# Substitutions in a minibinder against ribosomal protein bS6

The target was small ribosomal subunit protein bS6, or possibly one domain of it, from unclassified Candidatus Omnitrophota.

Target sequence: MKTENYEAMFIIKPDLEAGEKKKAIDLISDAITKDGGSIKDSAEWGKHRLAYKIKRFNDGLYILTHFNMPKDKVDKIKKIYNLNENILKTLIIIDENVTPSPQKTI

Starting binder sequence: SREEIKEEIRRIIKGAEENDPGWLADVRRFLKRMRGYRDEYLRAIRRFLKRAEKNEEARDMYRPLLAVYFEAFLEKLEQ

The two are predicted to dock like this:
């Protein structure tokens, strides 16, 4: 089974209360680990204005996650994230080199 | 000069945060000027710029990340 390193940017709803925010962040990591991936790091990058409105939101909470995963499972987790109403947008890109995190880890 | 570099970084951060039309081109120009300078944050910024230039979706997703990495690099320079 061939694995790759990935960088994923997640935008979640900016107004989630702490419990719902935790559930969304946990889902991000659980979807990866459930299908044989491992989290290298995950960091909350804060609320930022969106370039365009998504589901009536002008801001989003940005989360950056670096992980390793079997490449044939990536489309599965994309579908999981796309179905979650609290995850506004997901971008997953192959990360051939480790990227340093200047912000605190979640 | 270091002060000129810091001021250019501050301008780039502001442009990215405000989504100014030329902000990505400003990043490209800055990185060309910094060619040969070795720094882990600049290396990440170069990779993010390459990704952000691929399409409009990537540009929008990487905009706040680029601003944050420039802030980290600026803090490093101010030490």
């Amino acid at each position: 089974m061939k694995t790759e390193n990935y960088e994923a940017m997640f935008i979640i709803k900016p107004d989630l209360e702490a419990g719902e925010k935790k559930k969304a962040i946990d889902l991000i990591s659980d979807a990866i680990t459930k299908d044989g991936g491992s989290i290298k790091d995950s960091a909350e990058w804060g609320k930022h204005r969106l370039a365009y409105k998504i589901k009536r939101f002008n801001d989003g909470l940005y989360i950056l996650t670096h992980f390793n995963m079997p490449k044939d499972k990536v489309d599965k987790i994309k579908k999981i994230y796309n179905l979650n109403e609290n995850i506004l947008k997901t971008l997953i890109i192959i990360d051939e080199n480790v990227t340093p995190s200047p912000q605190k880890t979640i | 000069s270091r002060e000129e570099i810091k001021e250019e970084i501050r301008r780039i951060i502001k442009g990215a945060e405000e989504n100014d039309p030329g902000w990505l081109a400003d990043v490209r120009r800055f990185l060309k000027r910094m060619r040969g300078y070795r720094d882990e944050y600049l290396r990440a910024i170069r990779r993010f710029l390459k990704r952000a230039e691929k399409n409009e979706e990537a540009r929008d997703m990487y905009r706040p990340l680029l601003a944050v990495y420039f802030e980290a690099f600026l803090e490093k320079l101010e030490q």

All structures and effects on binding below were computed, and should be read as plausible estimates rather than measurements.

## Helices 3 and 4 of the binder

Trial 1 made Tyr41Phe + Asp60Glu + Leu65Met in the starting binder, the first reference. That binder could not be placed reliably on the target, so the old residues had no assignable contacts. With these substitutions, binding was predicted to stay about the same. The placement remained uncertain, and the conservative changes were not kept.

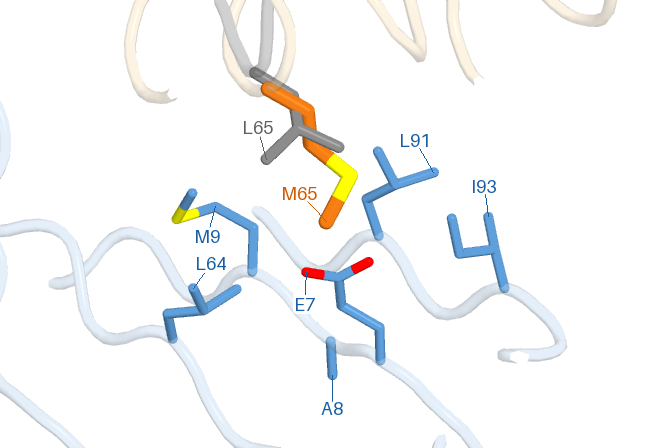
Leu65Met near target Glu7, Met9 and Leu91, with the old binder overlaid on the new pose, the old side chain in gray, the new one in orange and target residues in blue. Throughout, dashed lines are the polar contacts of just the one model drawn; some don't hold up in repeat predictions, and the text doesn't count them.

Trial 2 made Leu65Pro + Ala72Lys, both in helix 4 and again with no known prior contacts. The predicted effect was stronger binding, and the variant became the reference. The binder now had a defined pose, with Pro65 against target Met9 and Trp45, while Lys72 found no consistent partner. Proline's compact ring may have suited this nonpolar surface, but neither substitution was tested alone.

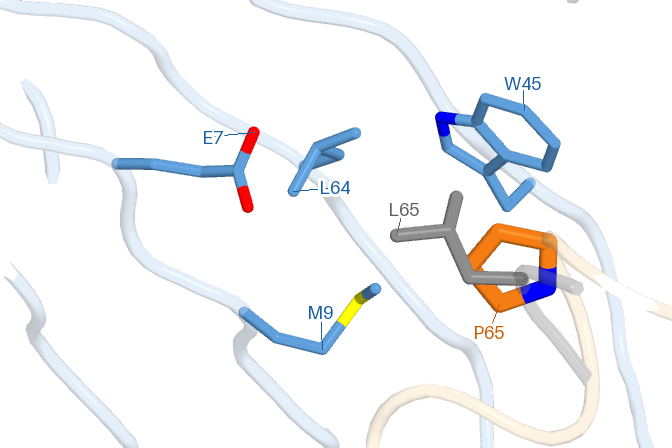
Leu65Pro beside target Met9 and Trp45.

Trial 3 made Phe48Met + Lys72Leu. Phe48, in helix 3, had rested against target Leu64 and Thr99, whereas Lys72 had no regular contact. The pair was predicted to be highly unfavorable for binding and was discarded. The binder no longer docked reliably. Either losing a rigid aromatic ring or replacing a charge with a hydrophobic side chain could have been responsible.

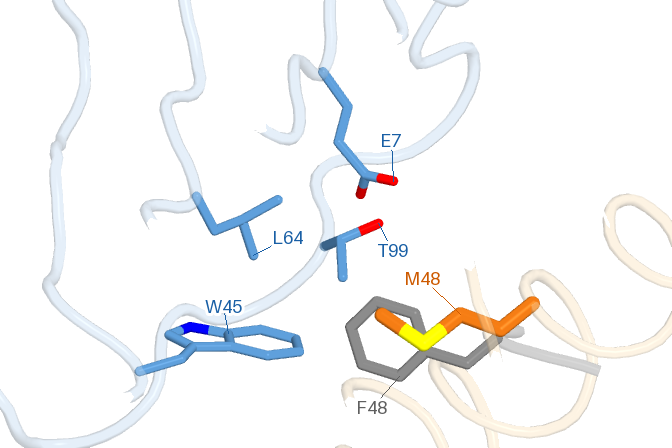
Phe48Met with target Trp45, Leu64 and Thr99.

## The target's Trp45 and Arg49 regions, and a binder loop

Trial 4 made Val68Ala + Tyr69Phe in helix 4. Both old residues had touched target Trp45, and Tyr69 also reached target Pro102. When the pair was introduced, modelled binding weakened, so the reference stood. Ala68 fell out of contact, and Phe69 retained only Trp45. Binder Met61 gained contact with target Thr90, but binder Arg51 lost its hydrogen bond to target Thr99. Thinner coverage of the tryptophan ring was a plausible cause.

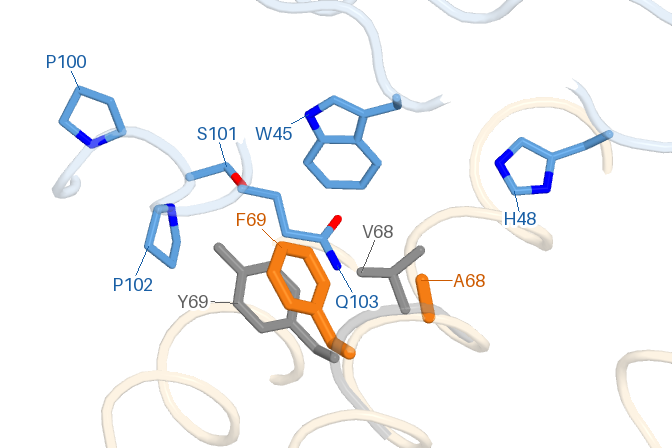
Val68Ala + Tyr69Phe with target Trp45, His48 and Pro102.

Trial 5 made Asp39Ser, in a binder loop with no lasting contact with the target. The expected effect was neither stronger nor weaker binding, and the reference was retained. Ser39 also stayed clear of the target, which probably explained why removing the charge mattered little.

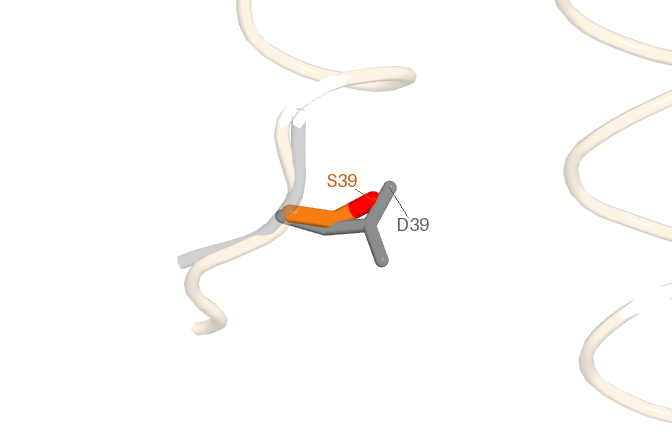
Asp39Ser, with the old binder overlaid on the new pose and no target residue near enough to draw.

Trial 6 made Arg63Tyr in helix 4, where the arginine had hydrogen-bonded to the backbone of target Arg49. The substitution was computed to be unfavorable and was dropped. Tyr63 made no persistent contact, and the bond from binder Arg51 to target Thr99 disappeared. A stiff ring presumably could not replace a long, flexible hydrogen-bond donor.

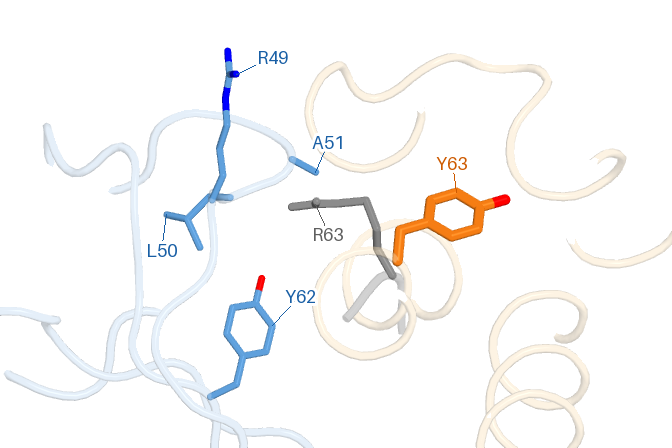
Arg63Tyr near target Arg49, Leu50 and Ala51.

Trial 7 made Pro64Arg at the next position of helix 4, where the proline had lain against target His48 and Tyr62. With arginine there, binding was predicted to weaken sharply, and the variant was set aside. No dependable pose remained, suggesting that a large charged side chain did not fit this close contact.

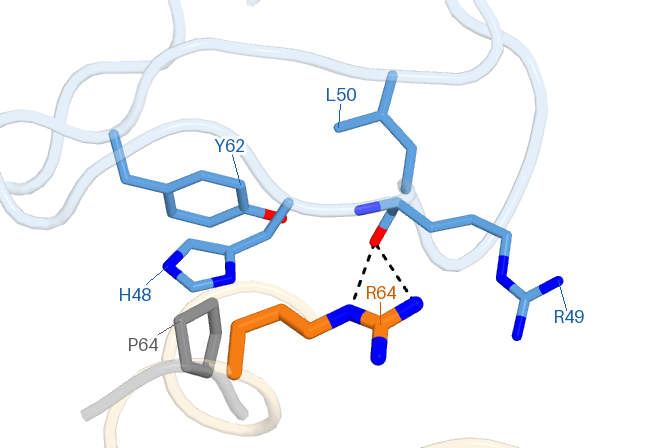
Pro64Arg beside target His48 and Tyr62.

Trial 8 made Tyr69Leu, replacing the ring that had touched target Trp45 and Pro102. The computed effect was much stronger binding, and this variant became the reference. Leu69 kept both contacts and binder Phe48 now reached Trp45, although binder Arg51 lost its hydrogen bond to target Thr99. The smaller, branched side chain may have let the two helices settle more closely around the tryptophan.

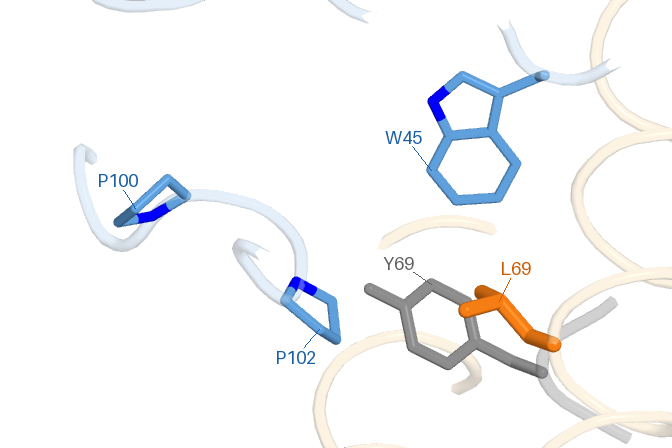
Tyr69Leu with target Trp45, Pro100 and Pro102.

Trial 9 made Ile12Leu + Asp39Ser + Arg63Pro. Ile12, in helix 1, and Asp39 had been outside the interface, while Arg63 had bonded to the backbone of target Arg49. The set was predicted to be unfavorable and was not kept. None of the new residues engaged the target. Binder Asp60 also lost contact with target Ala51, and binder Tyr62 with target Glu7. Proline, which cannot donate a hydrogen bond, was the likeliest cause, though it was not isolated.

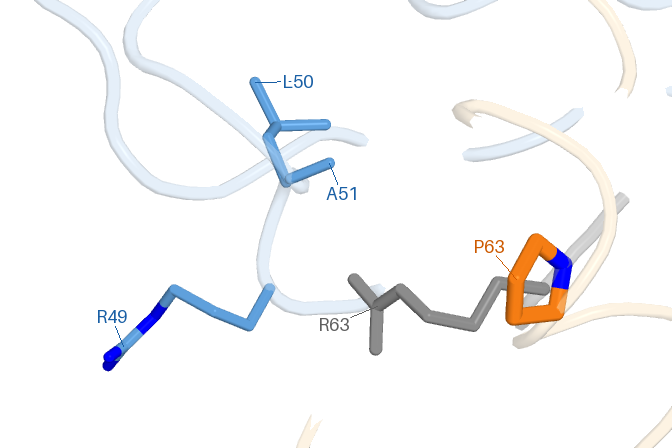
Arg63Pro near target Arg49, Leu50 and Ala51.

## The target's C-terminal tail and His48

Trial 10 made Ala44Tyr + Pro64Ala + Ala67Lys. Ala44, in helix 3, had only grazed target Pro102. Pro64 had touched target His48 and Tyr62, and Ala67, also in helix 4, had no stable partner. With all three introduced, predicted binding stayed about the same, so the reference did not change. Tyr44 lay against Pro102, Ala64 preserved the proline's contacts, and Lys67 remained unengaged. Binder Arg63 gained a hydrogen bond to the backbone of target Leu50 and binder Val68 reached His48, but binder Tyr62 no longer rested on target Glu7. The gains and the loss may have cancelled.

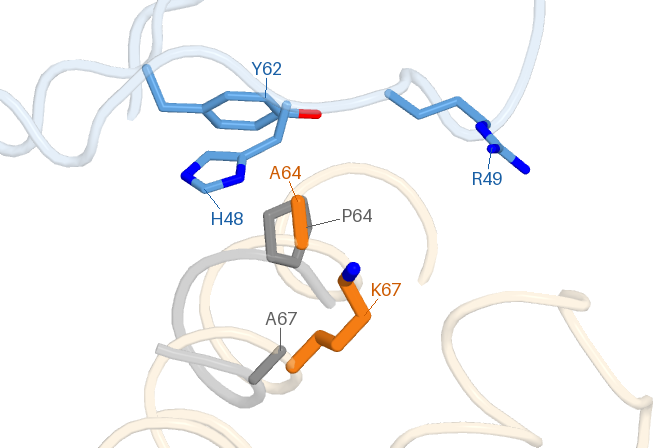
Pro64Ala + Ala67Lys with target His48, Arg49 and Tyr62.

Trial 11 made Glu18Asp + Ala44Tyr + Pro64Ala. Glu18, in helix 1, had been away from the interface, and Ala44 and Pro64 had the contacts just described. The predicted effect was stronger binding, and all three were carried into a new reference. Tyr44 now lay along target Thr99 and Pro100 and hydrogen-bonded to the backbone of Pro100 and Ser101. Ala64 kept its site, while binder Arg63 added a bond to the backbone of target Leu50 and contact with target Ala51.

Tyrosine's ring and hydroxyl plausibly suited the proline-rich tail. However, trial 10 shared two of these substitutions, and neither Asp18 nor Lys67 touched the target, so the contacts did not reveal why the variants settled differently.

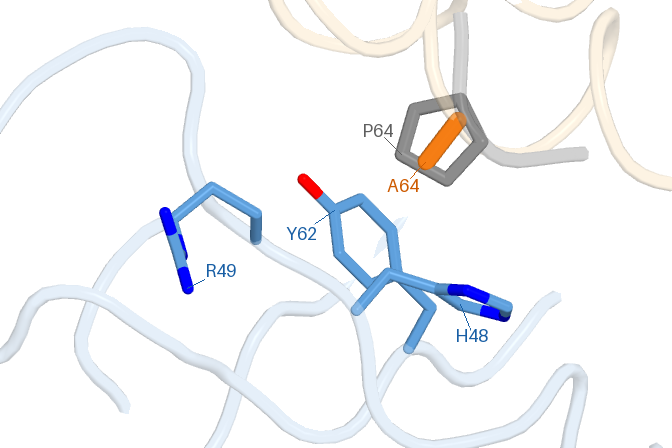
Pro64Ala beside target His48, Arg49 and Tyr62.

## The target's strand surface and flanking contacts

Trial 12 made Arg47Glu + Asp60Glu + Tyr62Asp. Arg47, in helix 3, had brushed target Asn97, Val98 and Thr99. In helix 4, Asp60 had touched target Ala51 and Tyr52, while Tyr62 had covered target Glu7, Met9, Leu91 and Ile93 and hydrogen-bonded to Glu7. The combination was computed to be strongly unfavorable and was rejected. The binder lost its defined placement. A carboxylate on a largely hydrophobic patch beside Glu7 was a likely cause, although the other substitutions may have contributed.

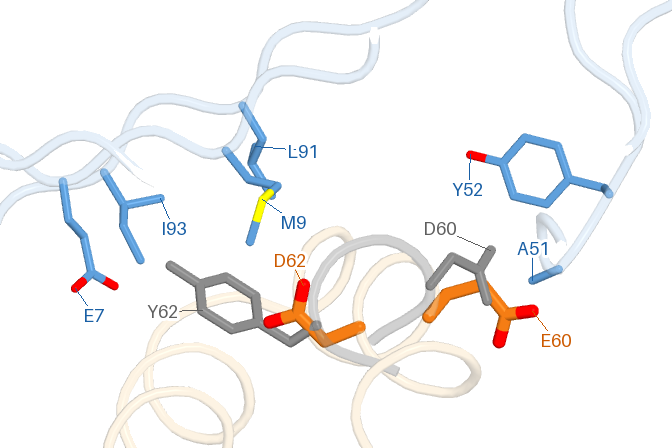
Asp60Glu + Tyr62Asp with target Glu7, Met9, Ala51, Tyr52, Leu91 and Ile93.

Trial 13 made Arg63Ala. In the reference, this arginine had bonded to the backbone of target Arg49 and Leu50 and leaned on target Ala51. Once alanine was introduced, modelled binding weakened greatly, and arginine was retained. Ala63 did not reach the target, and a new contact between binder Arg47 and target Asn97 evidently did not compensate. This single substitution pointed to the value of anchoring the target's backbone.

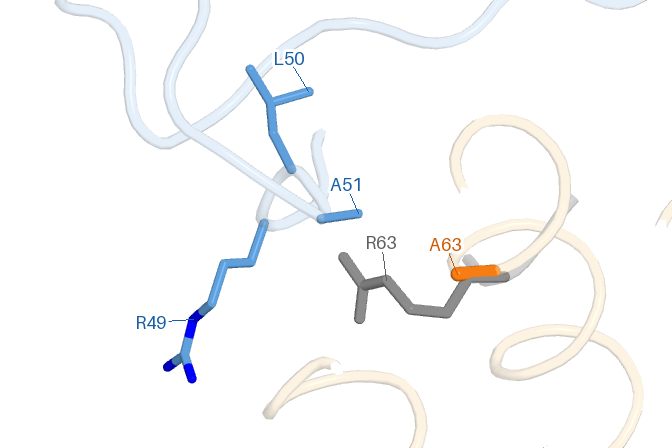
Arg63Ala near target Arg49, Leu50 and Ala51.

Trial 14 made Leu69Ala, shortening a side chain that had pressed against target Trp45. The predicted effect was much weaker binding, so leucine stayed. Ala69 scarcely reached the tryptophan, and the pose moved. Binder Pro65 lost Trp45, and binder Tyr62 lost target Ile93. Binder Tyr44 moved onto Trp45, while binder Arg47 formed a salt bridge with target Glu7 and a hydrogen bond with target His66. Position 69 appeared to need intermediate bulk, as leucine outperformed both tyrosine and alanine.

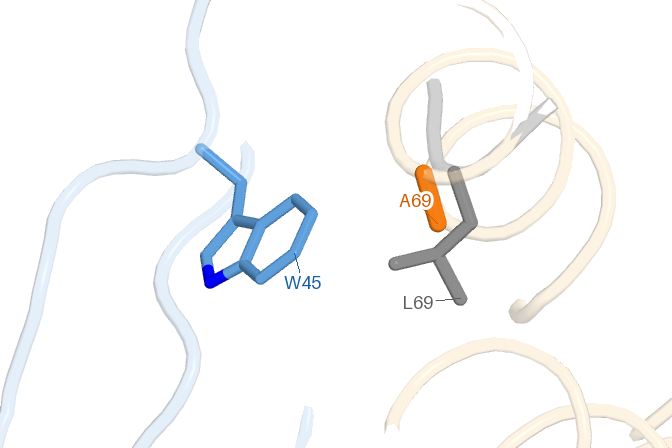
Leu69Ala beside target Trp45.

Trial 15 made Tyr44Asn + Tyr62Phe. Tyr44 had held the target's tail, and binder Tyr62 had combined hydrophobic contact on the strands with a hydrogen bond to target Glu7. The pair was predicted to be very unfavorable and was not adopted. Asn44 lost the tail, and Phe62 kept only target Met9 and Leu91. Binder Arg63 also lost target Leu50 and Ala51, though binder Lys54 reached target Ile93. Both tyrosines had probably contributed, but their shares could not be separated.

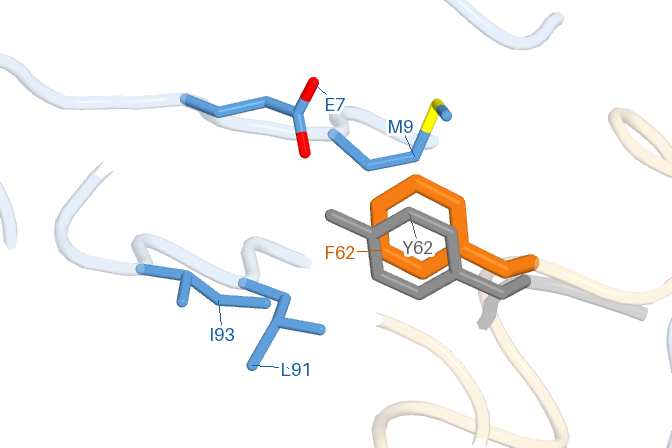
Tyr62Phe with target Glu7, Met9, Leu91 and Ile93.

Trial 16 made Arg63Ile, replacing the residue that bonded to the backbone of target Arg49 and Leu50 and touched target Ala51. With isoleucine introduced, binding was expected to weaken markedly, and the reference remained. Ile63 formed no lasting contact. Hydrophobic bulk apparently could not replace arginine's reach and hydrogen bonding.

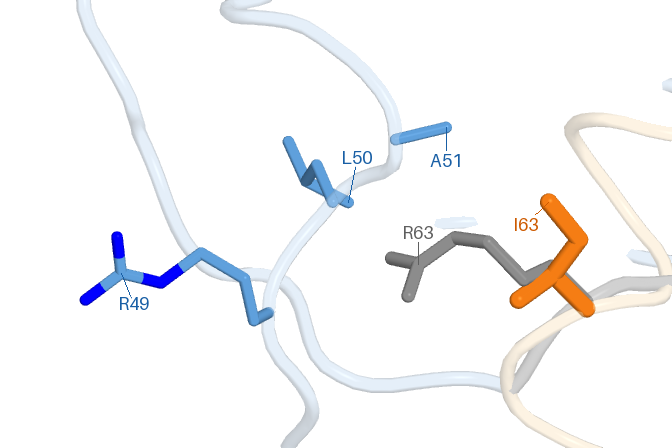
Arg63Ile near target Arg49, Leu50 and Ala51.

## The complex and the target's preferences

The best design came from trial 11 and carried Glu18Asp + Ala44Tyr + Pro64Ala + Leu65Pro + Tyr69Leu + Ala72Lys. It had a confidently modelled interface and was predicted to bind far better than the starting binder.

Final binder sequence: SREEIKEEIRRIIKGAEDNDPGWLADVRRFLKRMRGYRDEYLRYIRRFLKRAEKNEEARDMYRAPLAVLFEKFLEKLEQ

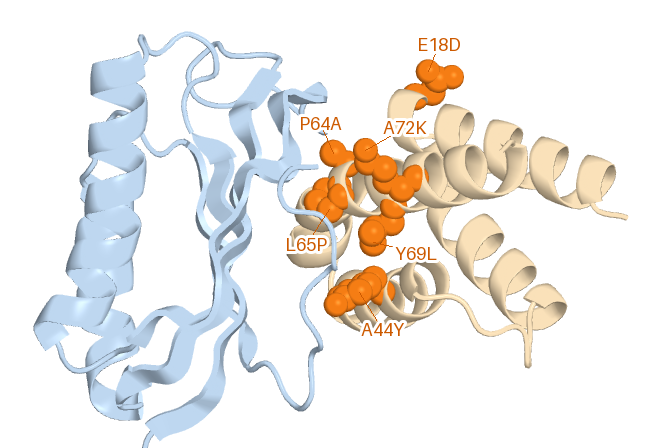
The whole final complex, with the target in pale blue, the binder in pale orange and side chains that differ from the start as orange spheres.

The predictions favored a nonpolar cluster around target Trp45, formed by binder Phe48, Pro65, Val68 and Leu69, with the clearest evidence for a medium-sized aliphatic residue at 69. Binder position 64 accepted a small side chain, alanine or proline, against target His48 and Tyr62. Arginine was preferred at binder position 63, bonding to the backbone of target Arg49 and Leu50, and every variant lacking it fared worse.

Combined substitutions also supported tyrosine at binder position 62, spanning target Glu7 and the hydrophobic strand surface, and at 44, along the tail. Binder Met61 covered more of the strands, while salt bridges joined binder Arg51 to target Glu7 and Asp95, and binder Glu57 to target Lys89. These three binder positions were never varied.

The predictions argued against replacing binder Arg63, putting a large charged residue at 64, or using alanine or tyrosine at 69. Less directly, they discouraged trimming Val68, placing an acid at 62, or giving up Phe48, Lys72 or either interface tyrosine.